User: The target is a NIPSNAP family protein from Actinomycetota: MLLCGKILSTDRREMTAQLRRYEVEAGEIDRLVEWFPTIAAVRDQYGFTIEAAYADTENSEFVWIVSYPGDIEAFEAAVADYNDSPERAAAFDGFNSPVTKMHLSYVAKAL

The starting nanobody, numbered sequentially, is: QVQLQESGGGLVQAGGSLRLSCAASGGTSRIYTTAWFRQAPGKAREFAAGIFTDVGRIDYEDSVKGRFTISRDNAKNTMYLQMNSLKPEDTAVYYCAALLRYSSGLPVEEKDYSYWGKGTQVTVSS

Advisor: All structures and binding effects here are computed and would need experiments to confirm them.

User: What does the first trial, Ile31Trp in the binder's CDR1, do?

Advisor: Predicted affinity is essentially unchanged. Neither side chain makes steady contact with the target, so the extra bulk apparently goes unused. The starting design remains the incumbent.

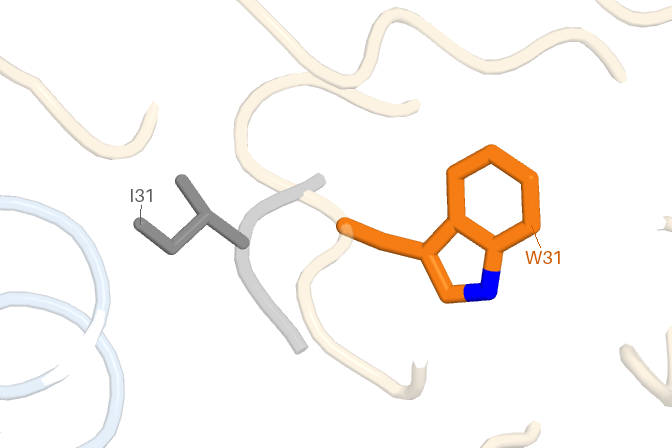
Ile31Trp, with the old binder overlaid on the new pose, the old side chain gray and the new orange; target residues, blue in close-ups, are too distant to appear. Here and below, any dashes link polar atoms that lie close in one sampled model; the text counts only contacts that most of the models share.

User: What about Phe52Leu in CDR2?

Advisor: It brings a large predicted gain and becomes the incumbent. Phe52 has no steady contact, whereas Leu52 packs against the target's Met102, perhaps because a smaller, flexible hydrophobic group fits better. Elsewhere, the binder's Asn74 and Tyr102 gain hydrogen bonds to the backbones of target Asn83 and Met102, respectively, while binder Leu106 leaves target Thr100.

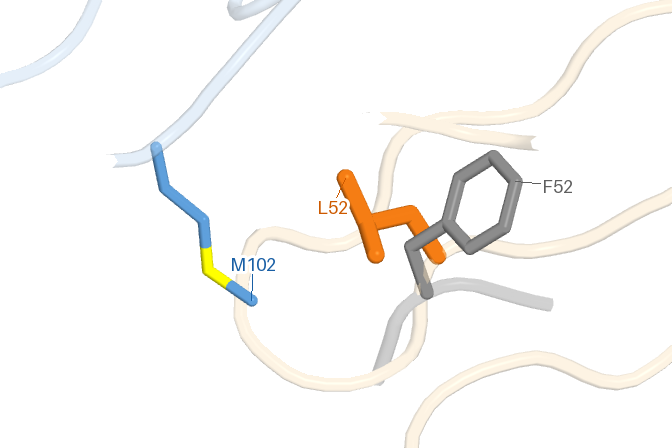
Phe52Leu with target Met102.

User: And Arg57Ile, also in CDR2?

Advisor: It is predicted to bind far worse. Arg57 forms a salt bridge with target Glu25 and a hydrogen bond to the Ser97 backbone. Isoleucine trades these for packing against Val99, Thr100 and Lys101, which apparently cannot compensate, even with a new salt bridge from binder Arg30 to target Glu76.

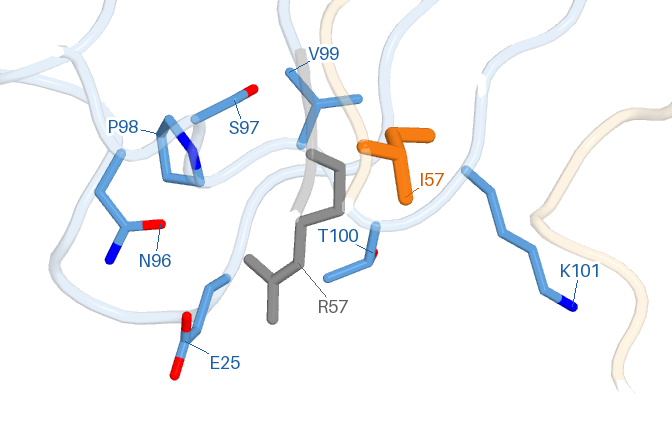
Arg57Ile with target Glu25 and the stretch from Asn96 to Lys101.

User: How does Ser104Asn in CDR3 fare?

Advisor: This is a predicted loss, so serine stays. Both residues make the same backbone-to-backbone hydrogen bond with target Met102, leaving the difference unexplained by contacts.

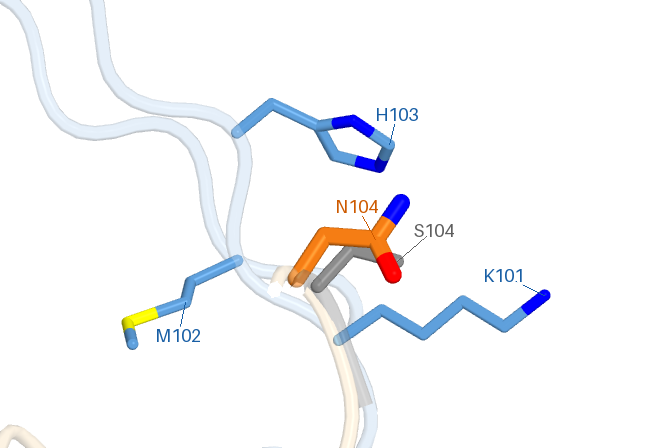
Ser104Asn with target Lys101, Met102 and His103.

User: What happens with Gly56Leu in CDR2?

Advisor: Predicted affinity is much lower. Leucine reaches target Phe92 but loses glycine's backbone-to-backbone hydrogen bond with Ser97. That bond probably matters more than the added hydrophobic contact.

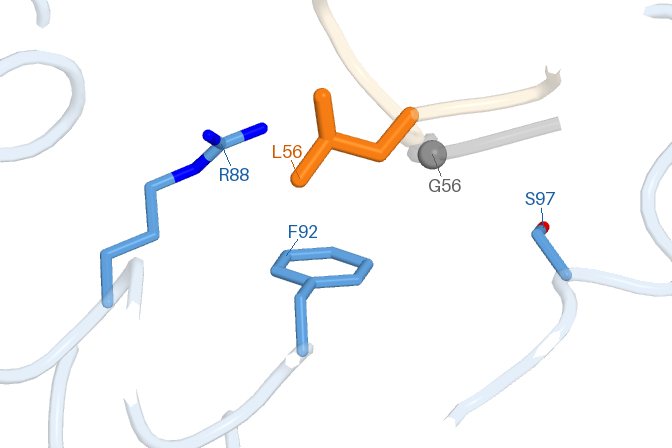
Gly56Leu with target Arg88, Phe92 and Ser97.

User: And Asp54Leu in the same loop?

Advisor: The variant is a far poorer predicted binder. Asp54 forms a salt bridge with target Arg20, bonds to Arg88 through its backbone and rests against Met102. With leucine, the complex cannot be modelled reliably, plausibly because Arg20 loses its charged partner.

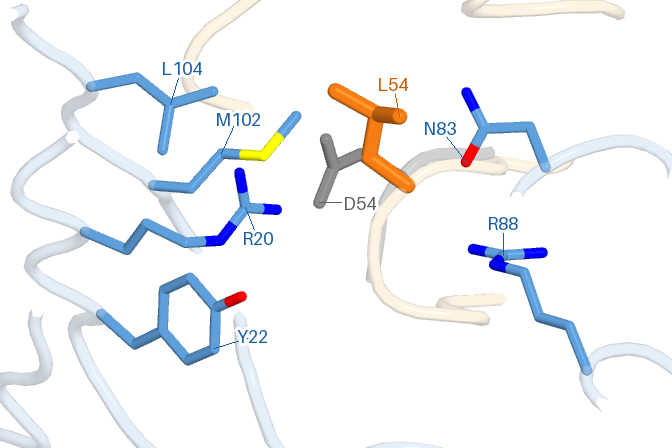
Asp54Leu with target residues including Arg20, Arg88 and Met102.

User: What does Ser104Thr do?

Advisor: It is predicted to bind about as well as the incumbent, which stays. Threonine preserves the backbone bond with target Met102 and adds contact with His103, without evident benefit.

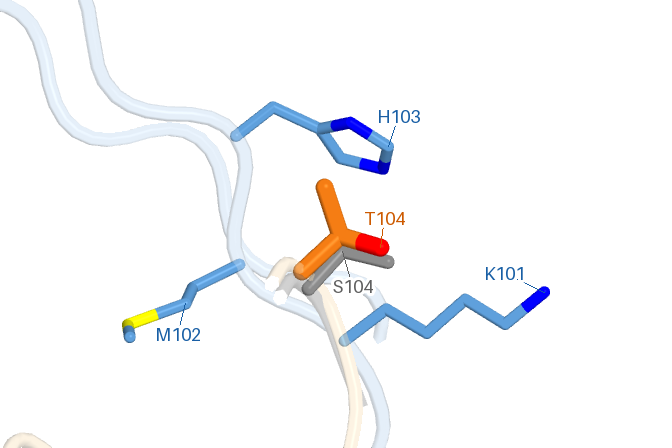
Ser104Thr with target Lys101, Met102 and His103.

User: How about Arg57Gly?

Advisor: The result is a large predicted loss, and the binder's placement becomes uncertain. Glycine has no side chain to reach target Glu25 or Ser97, and it may also loosen the loop.

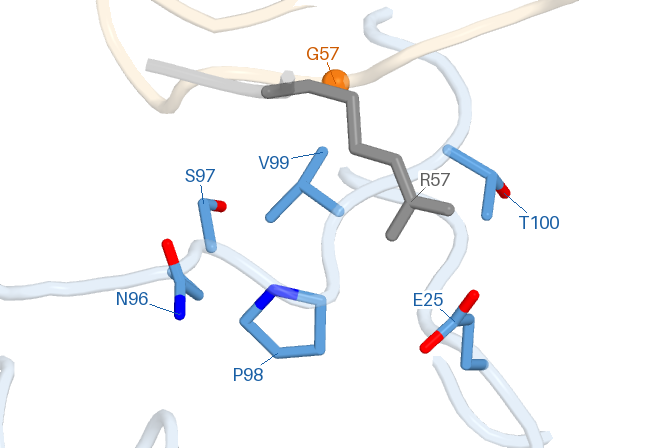
Arg57Gly with target Glu25 and the stretch from Asn96 to Thr100.

User: And Arg57Pro?

Advisor: It is predicted to bind much more weakly, again without a dependable pose. Proline restricts the backbone where glycine frees it, yet both fare badly, as does isoleucine. The common cause is probably the loss of arginine's charge and hydrogen bonding.

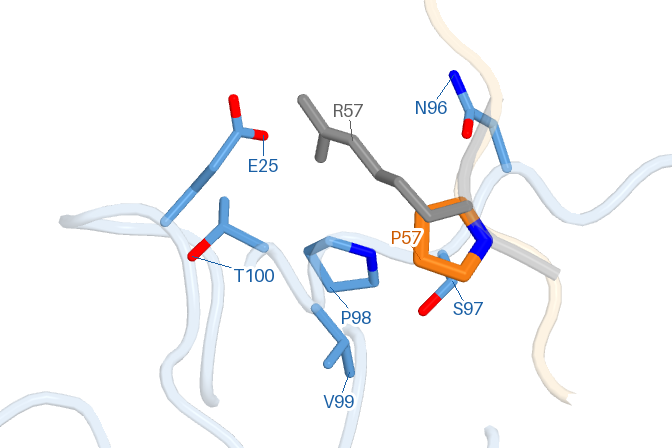
Arg57Pro overlaid on the incumbent's pose, with target Glu25 and Asn96 through Thr100.

User: What comes of Gly105Ile in CDR3?

Advisor: Predicted affinity falls sharply. Glycine only grazes target Thr100 and Lys101. Isoleucine settles against Lys101, and binder Arg30 pairs with target Glu76, but target Met102 loses both its packing with binder Val55 and its backbone bond to binder Tyr102. Branching so near the backbone may disturb the loop's fit.

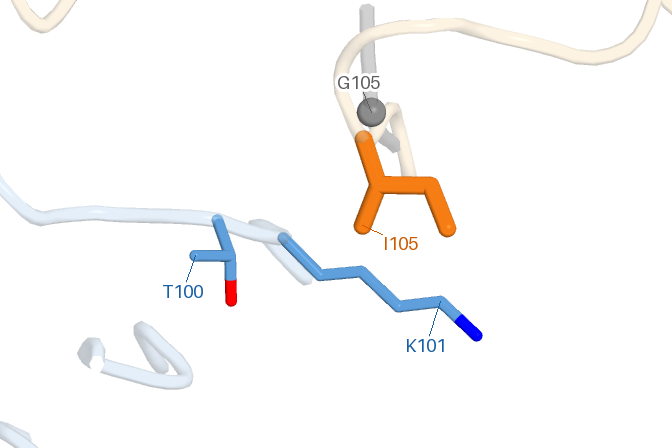
Gly105Ile with target Thr100 and Lys101.

User: What about Arg30Asn in CDR1?

Advisor: It is a poorer predicted binder. Arg30 brushes target Glu76, Val79 and Asn83, while the shorter, neutral asparagine makes no lasting contact. Even a loose attraction to Glu76 may be useful.

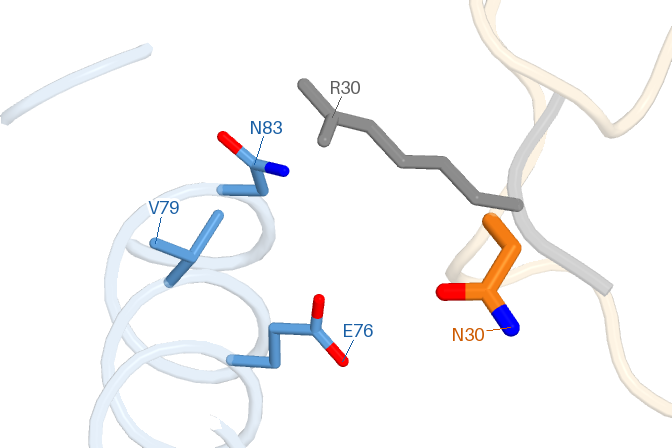
Arg30Asn with target Glu76, Val79 and Asn83.

User: And Val55Asn in CDR2?

Advisor: This change is predicted to bind far worse. Val55 nestles among target Tyr22, Val99 and Met102 while its backbone bonds to Ser97. Asparagine yields no reliable pose, likely because a polar amide suits that hydrophobic patch poorly.

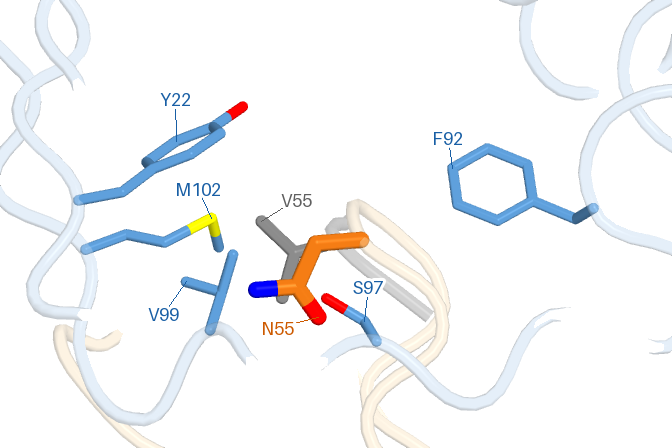
Val55Asn with target Tyr22, Phe92, Ser97, Val99 and Met102.

User: How does Gly105Tyr fare?

Advisor: It is predicted to bind more tightly and becomes the incumbent. Tyrosine packs against target Lys101, as binder Ser104 now does too, although binder Val55 loses contact with target Met102. Unlike isoleucine, it preserves binder Tyr102's hydrogen bond, which may explain their different outcomes.

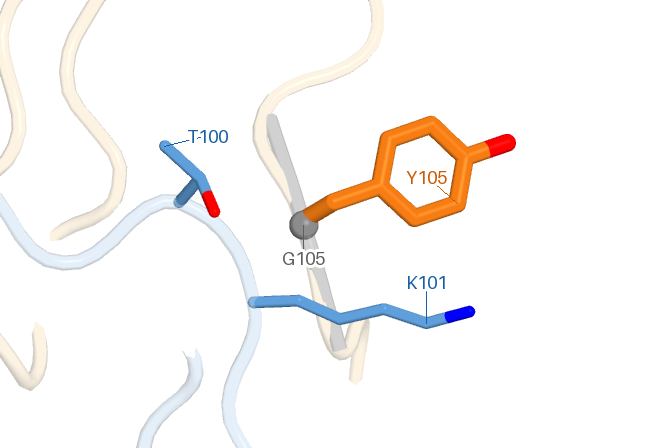
Gly105Tyr with target Thr100 and Lys101.

User: What does Gly56Asn do?

Advisor: Predicted affinity is higher, and the change joins Leu52 and Tyr105 in the incumbent. Asparagine retains glycine's backbone bond with target Ser97, packs against Phe92 and adds a hydrogen bond to the Phe95 backbone. Binder Val55 also regains target Met102. Leucine reaches Phe92 too, so the hydrogen bonds probably make the difference.

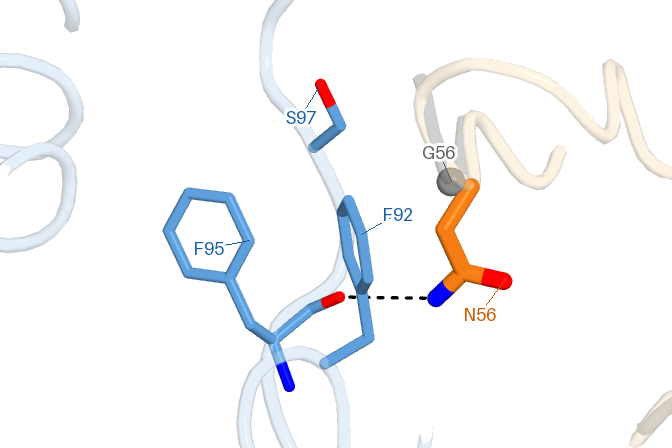
Gly56Asn with target Phe92, Phe95 and Ser97.

User: And Pro107Val in CDR3?

Advisor: It gives a predicted loss, so proline stays. Neither residue holds a contact with the target, and binder Tyr105's packing on target Lys101, no longer steady in the incumbent, actually returns. The contacts do not explain this loss; proline may help shape the loop.

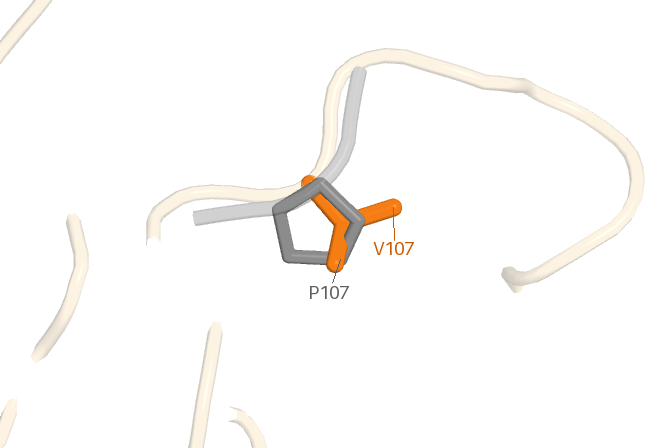
Pro107Val, with no target residue near enough to draw.

User: What happens with Asp54Ser?

Advisor: It is predicted to bind much more weakly. Serine keeps the contacts with target Arg88 and Met102, and binder Tyr105 regains target Lys101, but the salt bridge to Arg20 becomes an ordinary hydrogen bond. Together with the leucine trial, this suggests that the negative charge itself matters.

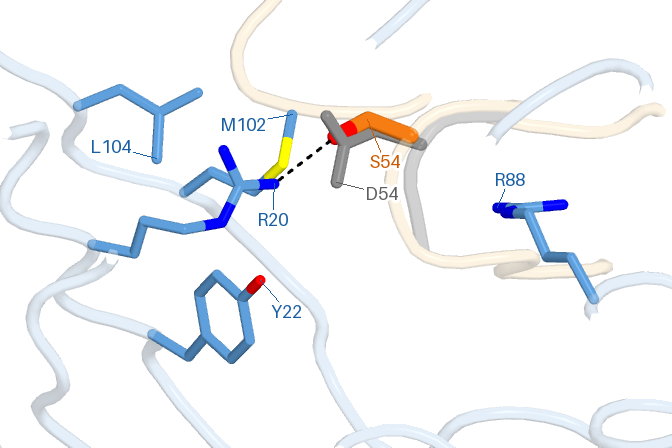
Asp54Ser with target Arg20, Tyr22, Arg88, Met102 and Leu104.

User: How about Ser104Phe?

Advisor: The predicted loss is large. Phenylalanine keeps the backbone bond with target Met102 but exchanges serine's packing on Lys101 for contact with Met102 and Leu104. Binder Tyr102 loses its hydrogen bond to target Met102, suggesting that the ring crowds this area.

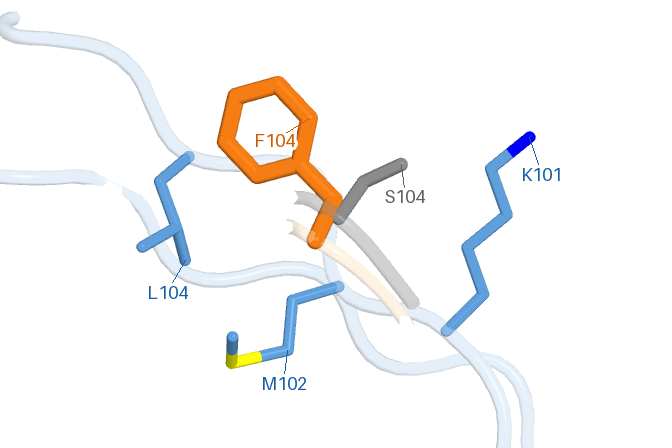
Ser104Phe with target Lys101, Met102 and Leu104.

User: And Thr53Leu in CDR2?

Advisor: Predicted binding is about level, and the incumbent stands. Either residue bonds to target Arg88 through its backbone, which probably explains why the side chain matters little.

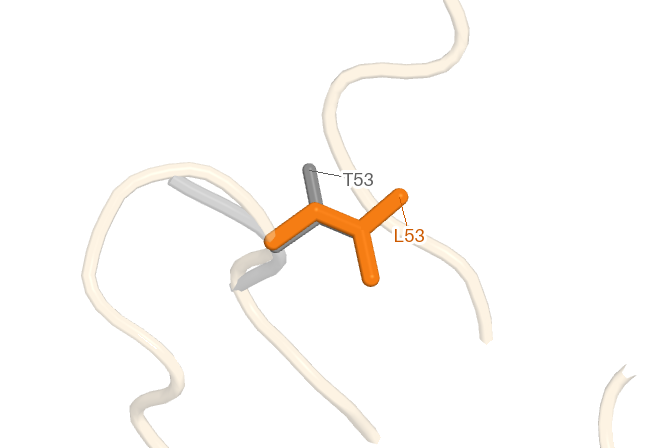
Thr53Leu, with no target residue drawn nearby.

User: Which design is best overall, and what does this target want?

Advisor: The best carries Phe52Leu, Gly56Asn and Gly105Tyr. It is predicted to bind far better than the starting design, with a confidently modelled interface.

Its sequence is: QVQLQESGGGLVQAGGSLRLSCAASGGTSRIYTTAWFRQAPGKAREFAAGILTDVNRIDYEDSVKGRFTISRDNAKNTMYLQMNSLKPEDTAVYYCAALLRYSSYLPVEEKDYSYWGKGTQVTVSS

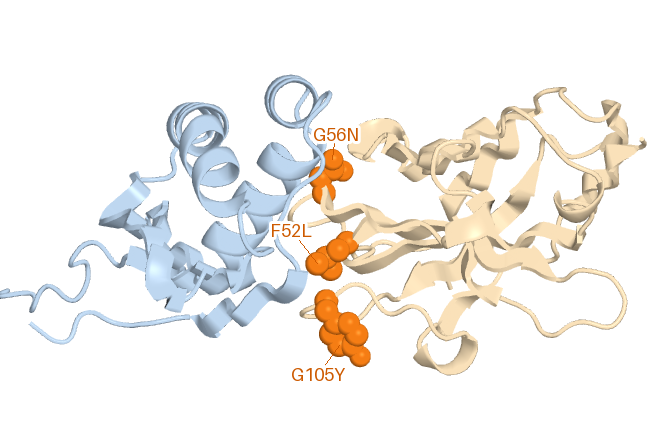
The final complex, with the target pale blue, the binder pale orange and the changed side chains as orange spheres.

The predictions favor an interface centered on CDR2. It needs opposite charges, with binder Asp54 facing target Arg20 and binder Arg57 facing target Glu25. Modest hydrophobic side chains suit binder positions 52 and 55, with leucine against target Met102 and valine among Tyr22, Val99 and Met102. At binder position 56, asparagine adds hydrogen bonding to the target's Phe95–Ser97 loop.

In CDR3, the predictions favor serine or threonine at 104, tyrosine at 105 and proline at 107, with binder Tyr102 still bonded to the target's Met102 backbone. Arg30 in CDR1 is worth keeping, while positions 31 and 53 tolerate the larger residues tried.

The predictions argue against neutralizing Asp54 or Arg57, making position 55 polar, or adding bulk that gains packing at the cost of hydrogen bonds to the target's backbone.